Researcher: The target is the bacterial ribonuclease VapC, and the binder is a nanobody, numbered sequentially along its chain rather than by an antibody scheme.

Target: MIVADSNLIAYLLIPGDKSALADEVLLKDADWAVPLICRSEIRNILTLYMRHEGMSLAQARRTMEQAEVLWSSREFAVPSNDVLELTFHHNITAYDGEFVVLAKQLGVPFVTFDKPVRKAFPTLAITAEVFLNP

Starting nanobody: DVQLQASGGGSVQAGGSLRLSCVASQNVSSIKFIGWYRQVPGSQRERVALISDKLTIYAGSVEGRFTISRDNAKNSIYLQMNNLKPEDSAVYYCRAFAGGSYWGQGTQVTVSS

Predicted structure:
Amino acid sequence: MIVADSNLIAYLLIPGDKSALADEVLLKDADWAVPLICRSEIRNILTLYMRHEGMSLAQARRTMEQAEVLWSSREFAVPSNDVLELTFHHNITAYDGEFVVLAKQLGVPFVTFDKPVRKAFPTLAITAEVFLNP
Amino acid sequence: DVQLQASGGGSVQAGGSLRLSCVASQNVSSIKFIGWYRQVPGSQRERVALISDKLTIYAGSVEGRFTISRDNAKNSIYLQMNNLKPEDSAVYYCRAFAGGSYWGQGTQVTVSS
């Protein structure tokens, strides 16, 4: 099991230059867990695609359904106090803090492209490349 | 090891249809993910479609035109390609993900305008 960041999910479901990398992560571990904020982040990504990349509403709906199927039963709430304590001690957003707290709670890697998060949590938060070749 | 045999490539006019087939050496229902990829000369292989027990994913350029499916009774994976365009011309490969990555032999698809 991994905690997947929203960009990793977007790379899997919306074709682009990192889609092949996202495929390899899914191959190695198909059990992707997410915090509740991930829904909102995916909705925002799809909104930007509809506005700027020509994605239709029908395509956005299908992509959102695929995302929800992907993390089905592995979408978790995290304790607010744990997120606040984390962001008190580290220069990261509360949104990223939800992903980090979830990864700590589950005892699994957080696979992310976010440099500030990886710098703050270098053993917990790892790139897709590091996850594939530990 | 999984062995894959791909077939069904050929030449068609734009707007035509083809059905690619891939037969696996082990039970396709036990394979986590199966996909179709294509390669144009001078480019890397790109994902066209991916299927598992939970998900079906298509490349944006083929969505609504292509359908991936599996037939567990025939131990086979299919790519139905409708409304073909010249830009769909490529070598198509099936790929299985079963504790490792395994590739089929390529089958050429050529779409003329």

Where does it sit?

Modeller: Every structure and binding effect here is computed, not measured. The nanobody covers a mostly helical surface that mixes leucines with charged residues. Its Tyr37 hydrogen-bonds to target Asp23, while Arg47 forms a salt bridge with that aspartate and hydrogen-bonds to the Leu12 backbone. Binder Ile57 rests on target Leu12 and Leu13, and binder Glu63 pairs with target Arg62.

Researcher: Binder Ser52, in CDR2, has no lasting target contact. Is it true that glycine in its place would leave binding unaffected?

Modeller: No, predicted binding rises, and Gly52 is carried forward. It makes no steady contact either, so any benefit is probably indirect, perhaps through glycine's greater backbone freedom.

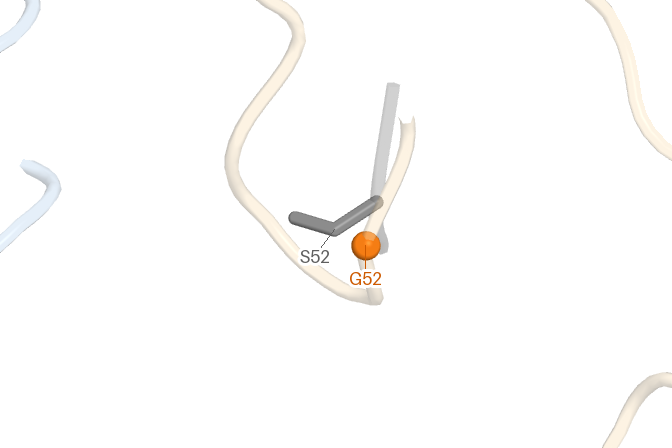
Glycine in place of Ser52, with no target residue close enough to draw; close-ups show old side chains gray, new ones orange and target residues blue. These views use one predicted model apiece and draw its polar contacts as dashes; the description keeps to bonds found in a majority of the models.

Researcher: Binder Lys54, in CDR2, grazes target Val69. Would you keep or drop a variant with glutamate there?

Modeller: Either way; predicted binding hardly shifts, so lysine stays. Glutamate also just brushes Val69, suggesting that charge matters little here.

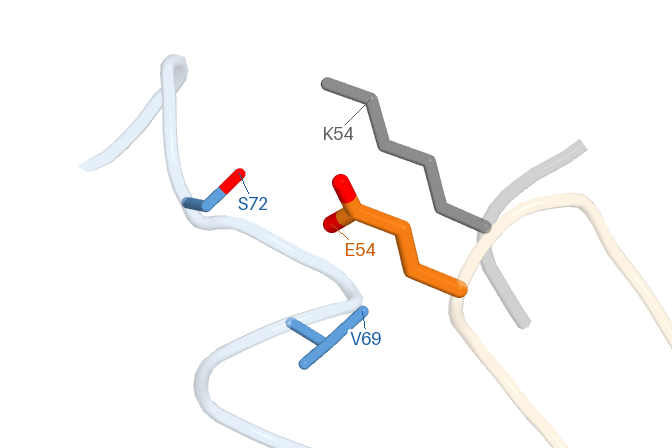
Glutamate in place of Lys54, beside target Val69 and Ser72.

Researcher: Binder Leu50, in CDR2, lightly touches target Leu26. True or false: phenylalanine there binds less tightly than the best design so far.

Modeller: True, far less tightly by prediction. No reliable bound arrangement emerges; the ring may be too bulky.

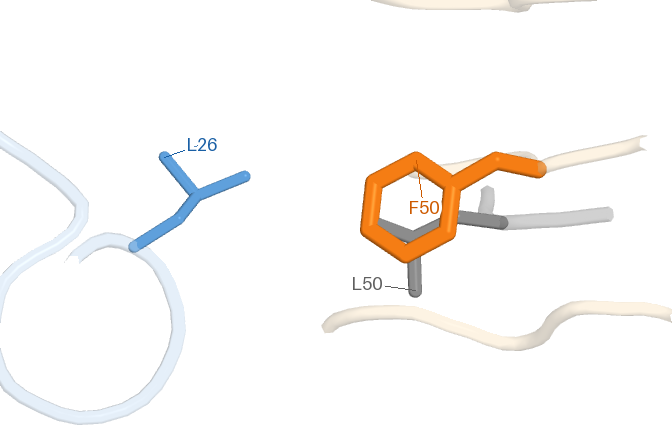
Phenylalanine in place of Leu50, beside target Leu26.

Researcher: Binder Thr56, in CDR2, hydrogen-bonds through its backbone to target Gln66. Characterise the effect of isoleucine in its place.

Modeller: Neutral: computed binding is about the same, and threonine stays. The hydrogen bond survives, as a backbone bond can when only the side chain changes. Elsewhere, binder Lys32 settles against target Ala30, without evident benefit.

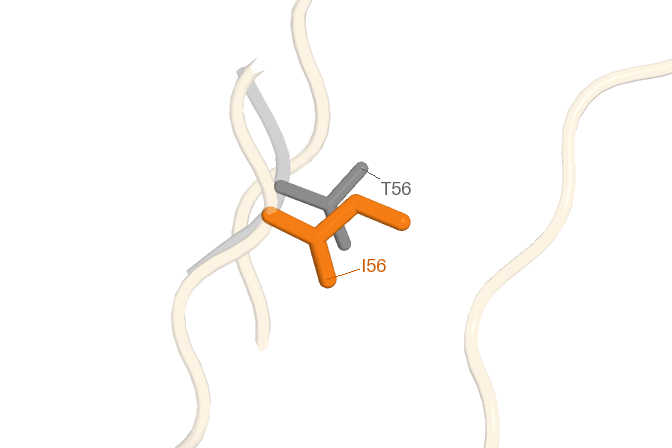
Isoleucine in place of Thr56, with no target residue close enough to draw.

Researcher: Binder Lys32, in CDR1, skims target Ala30 and Asp31. What happens with arginine there?

Modeller: Predicted binding stays put, so lysine remains. Arginine leans on Ala30 and forms a salt bridge with Asp31, but an exposed ion pair may gain little over contact with water.

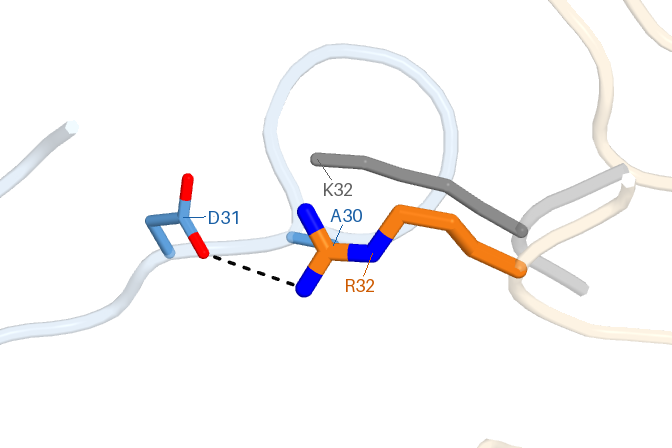
Arginine in place of Lys32, beside target Ala30 and Asp31.

Researcher: Back to binder Thr56 and its backbone bond to target Gln66. Does proline there bind less well than the best design so far?

Modeller: Yes, far less well in the prediction, with no dependable placement on the target. Proline lacks an amide hydrogen and restricts the backbone, so it may disrupt the bond that isoleucine preserves.

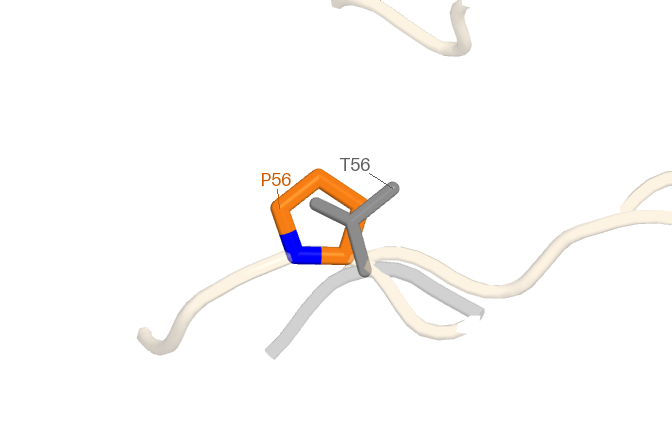
Proline in place of Thr56, with no target residue close enough to draw.

Researcher: Is it true that tyrosine in place of binder Lys32, which skims target Ala30 and Asp31, would leave binding unaffected?

Modeller: No, predicted binding drops, and the modelled complex becomes uncertain. Tyrosine lacks the positive charge that lysine and arginine offer Asp31, which may explain it.

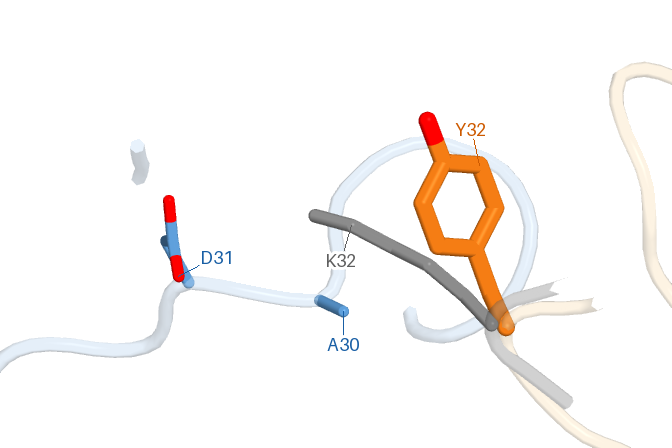
Tyrosine in place of Lys32, beside target Ala30 and Asp31.

Researcher: Binder Arg95, in CDR3, forms a salt bridge with target Glu24. Would you keep or drop asparagine there?

Modeller: Drop it; predicted binding suffers badly, and no trustworthy complex appears. Asparagine is short and neutral, so it presumably cannot replace that pairing.

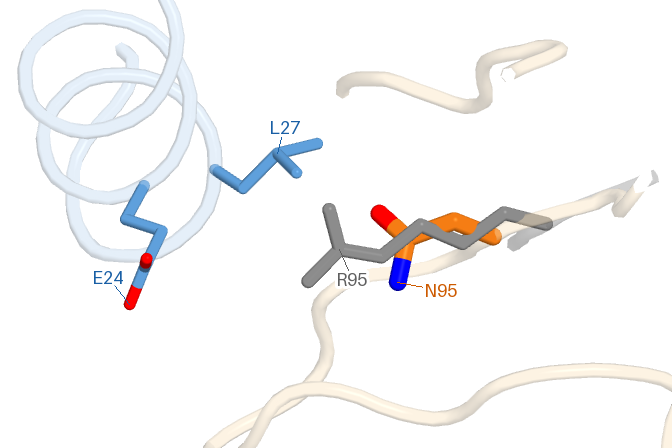
Asparagine in place of Arg95, beside target Glu24 and Leu27.

Researcher: Binder Val28, in CDR1, makes no steady target contact. True or false: isoleucine there binds less tightly than the best design so far.

Modeller: False; it is predicted to bind far more tightly, and Ile28 joins Gly52. It has no steady contact itself, but binder Lys32 now rests on target Ala30, and binder Arg95 on target Leu27. The extra carbon may help seat the loops, though that is an inference.

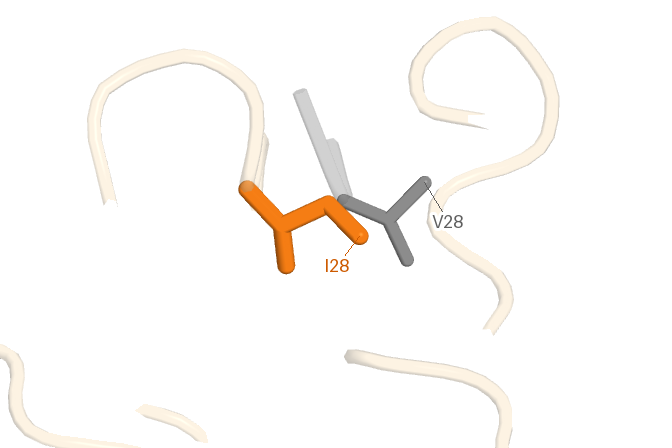
Isoleucine in place of Val28, with no target residue close enough to draw.

Researcher: Binder Phe97, in CDR3, lies against target Leu27 and Lys28. Characterise the effect of methionine there.

Modeller: Unfavourable: predicted binding suffers. Methionine touches the same two residues, so the contacts don't explain it. A flat ring may fit better than a flexible chain.

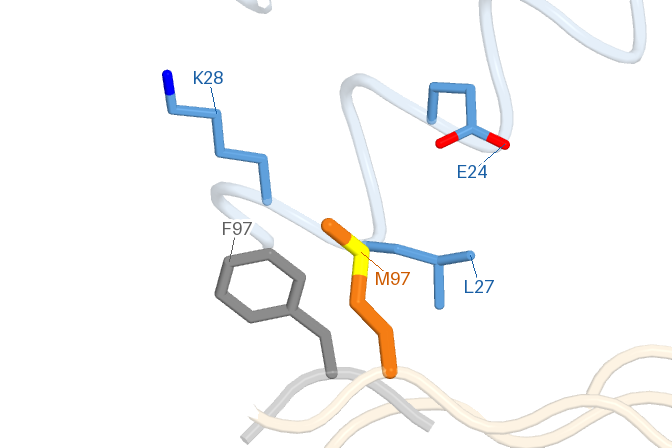
Methionine in place of Phe97, beside target Glu24, Leu27 and Lys28.

Researcher: Binder Phe33, in CDR1, sits against target Leu26 and Ala30. What happens with tryptophan in its place?

Modeller: Predicted binding goes down. Tryptophan holds on to Leu26 but loses Ala30, suggesting that the larger ring fits this nonpolar patch less snugly.

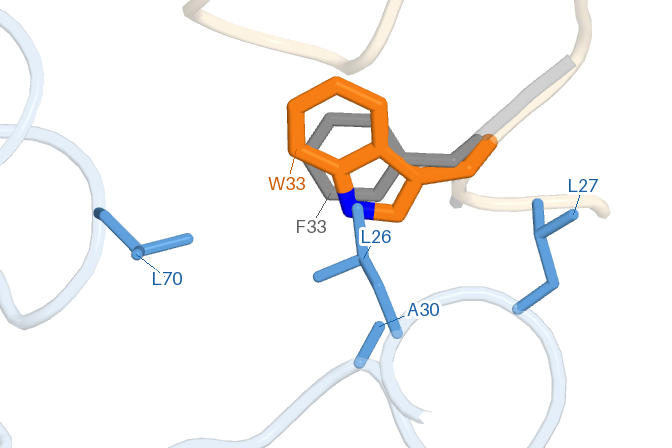
Tryptophan in place of Phe33, beside target Leu26, Leu27, Ala30 and Leu70.

Researcher: With Ile28 present, binder Leu50 grazes target Asp23 and Leu26. Does phenylalanine there bind less well than the best design so far?

Modeller: Yes, far less well by prediction. The ring presses against Asp23, Leu26 and Leu27, but binder Tyr37 loses its hydrogen bond to Asp23. The added bulk seems to disturb a polar interaction worth more than the new packing.

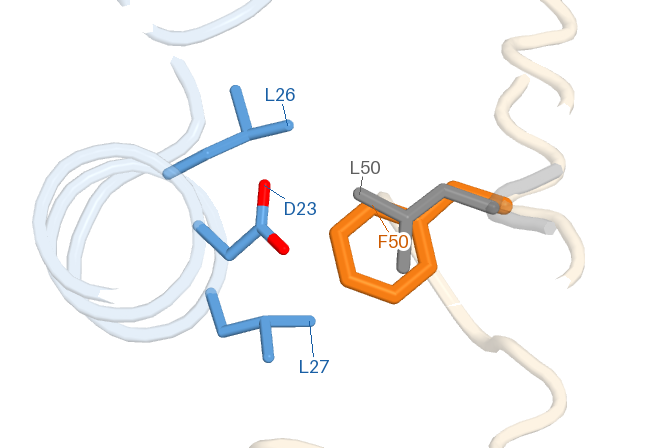
Phenylalanine in place of Leu50, beside target Asp23, Leu26 and Leu27.

Researcher: Binder Leu55, in CDR2, nestles against target Gln66 and Leu70. Is it true that phenylalanine there would leave binding unaffected?

Modeller: No, predicted binding falls steeply, leaving no convincing complex. Both side chains are nonpolar, so size or shape is the likelier problem.

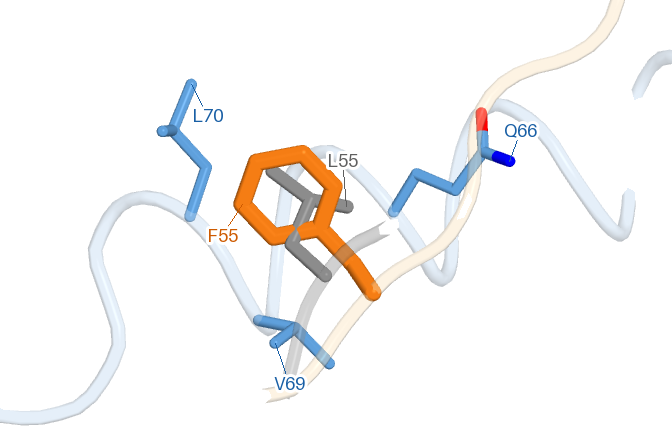
Phenylalanine in place of Leu55, beside target Gln66, Val69 and Leu70.

Researcher: Binder Lys32 now rests on target Ala30 and forms a salt bridge with Asp31. Would you keep or drop leucine there?

Modeller: Drop it; predicted binding is much weaker, and the nanobody's placement is unreliable. Like tyrosine, leucine removes the positive charge, which appears to matter beside Asp31.

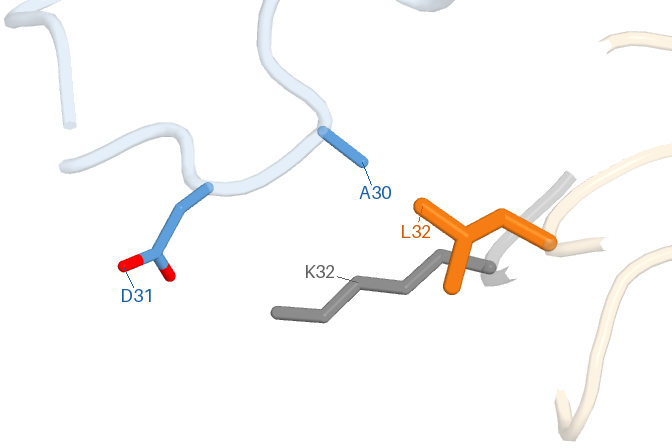
Leucine in place of Lys32, beside target Ala30 and Asp31.

Researcher: Binder Arg95 now both pairs with target Glu24 and lies along Leu27. True or false: asparagine there binds less tightly than the best design so far.

Modeller: True, predicted binding is weaker. Asparagine only brushes Leu27, and the salt bridge is gone. Arginine probably supplies both charge and reach.

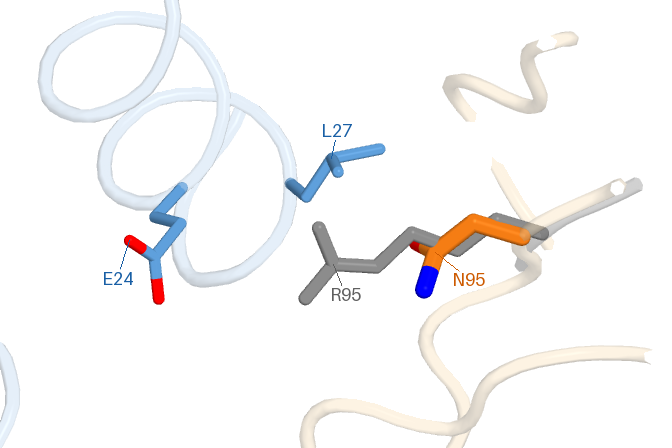
Asparagine in place of Arg95 in the Ile28 design, beside target Glu24 and Leu27.

Researcher: Characterise the effect of histidine in place of binder Phe97, which lies against target Leu27 and Lys28.

Modeller: Favourable: predicted binding improves, and His97 is carried forward. The contact partners are unchanged, so the cause is unclear. Histidine keeps the flat ring that methionine lacks, and its smaller size and polarity may suit a spot beside a lysine.

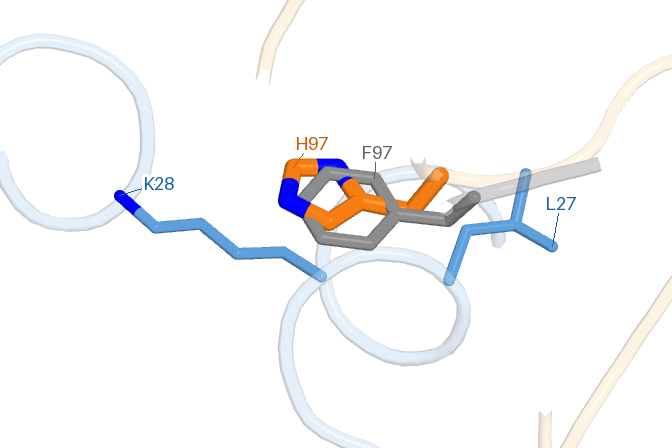
Histidine in place of Phe97, beside target Leu27 and Lys28.

Researcher: With His97 present, binder Arg95 still engages target Glu24 and Leu27. What happens with asparagine there?

Modeller: Predicted binding goes down sharply, with no well-defined complex. Histidine nearby apparently cannot make up for the missing arginine.

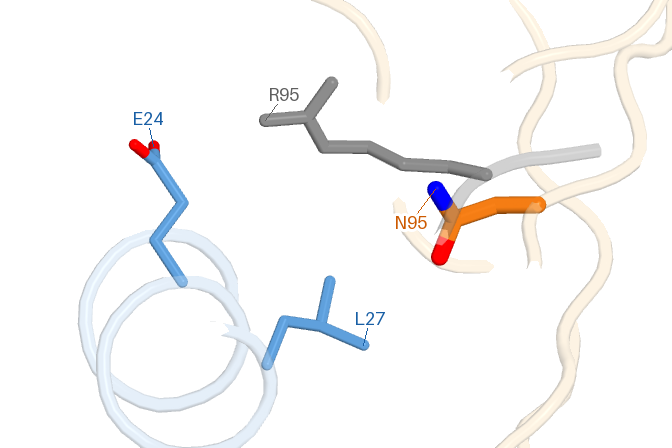
Asparagine in place of Arg95 in the His97 design, beside target Glu24 and Leu27.

Researcher: Which design is best overall?

Modeller: The one with isoleucine in place of Val28, glycine in place of Ser52 and histidine in place of Phe97. It is predicted to bind far better than the start, with a confidently modelled interface.

Its sequence: DVQLQASGGGSVQAGGSLRLSCVASQNISSIKFIGWYRQVPGSQRERVALIGDKLTIYAGSVEGRFTISRDNAKNSIYLQMNNLKPEDSAVYYCRAHAGGSYWGQGTQVTVSS

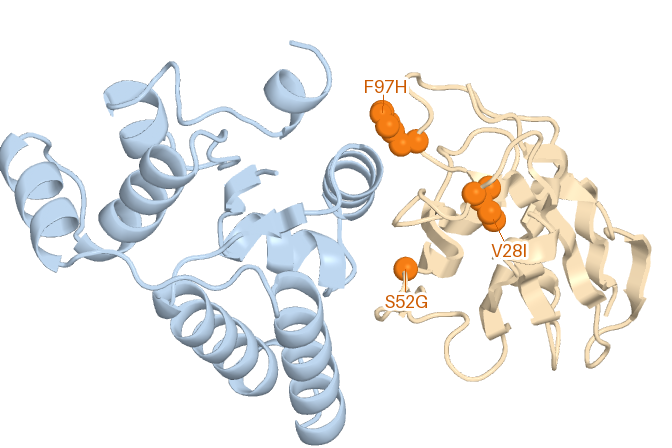
The final complex, with the target pale blue, the binder pale orange and the side chains that differ from the start as orange spheres.

Researcher: What does this target want from a binder?

Modeller: The predictions favour positive charge facing its acidic residues: Arg95 for target Glu24, and lysine or arginine at binder position 32 for target Asp31. Binder Tyr37 and Arg47 hold target Asp23, Ile57 covers Leu12 and Leu13, and Glu63 pairs with Arg62, though no variant tests those four binder positions.

For packing, they favour the binder's Phe33, Leu50 and Leu55 over bulkier aromatics, and a ring at 97, preferably histidine, against target Leu27 and Lys28. Binder position 54 accepts either charge, and 56 accepts threonine or isoleucine while its backbone bonds to target Gln66. Ile28 and Gly52 appear to help without steady contact. The edits to avoid are removing the charge at 32 or 95, putting proline at 56 or methionine at 97, and enlarging 33, 50 or 55.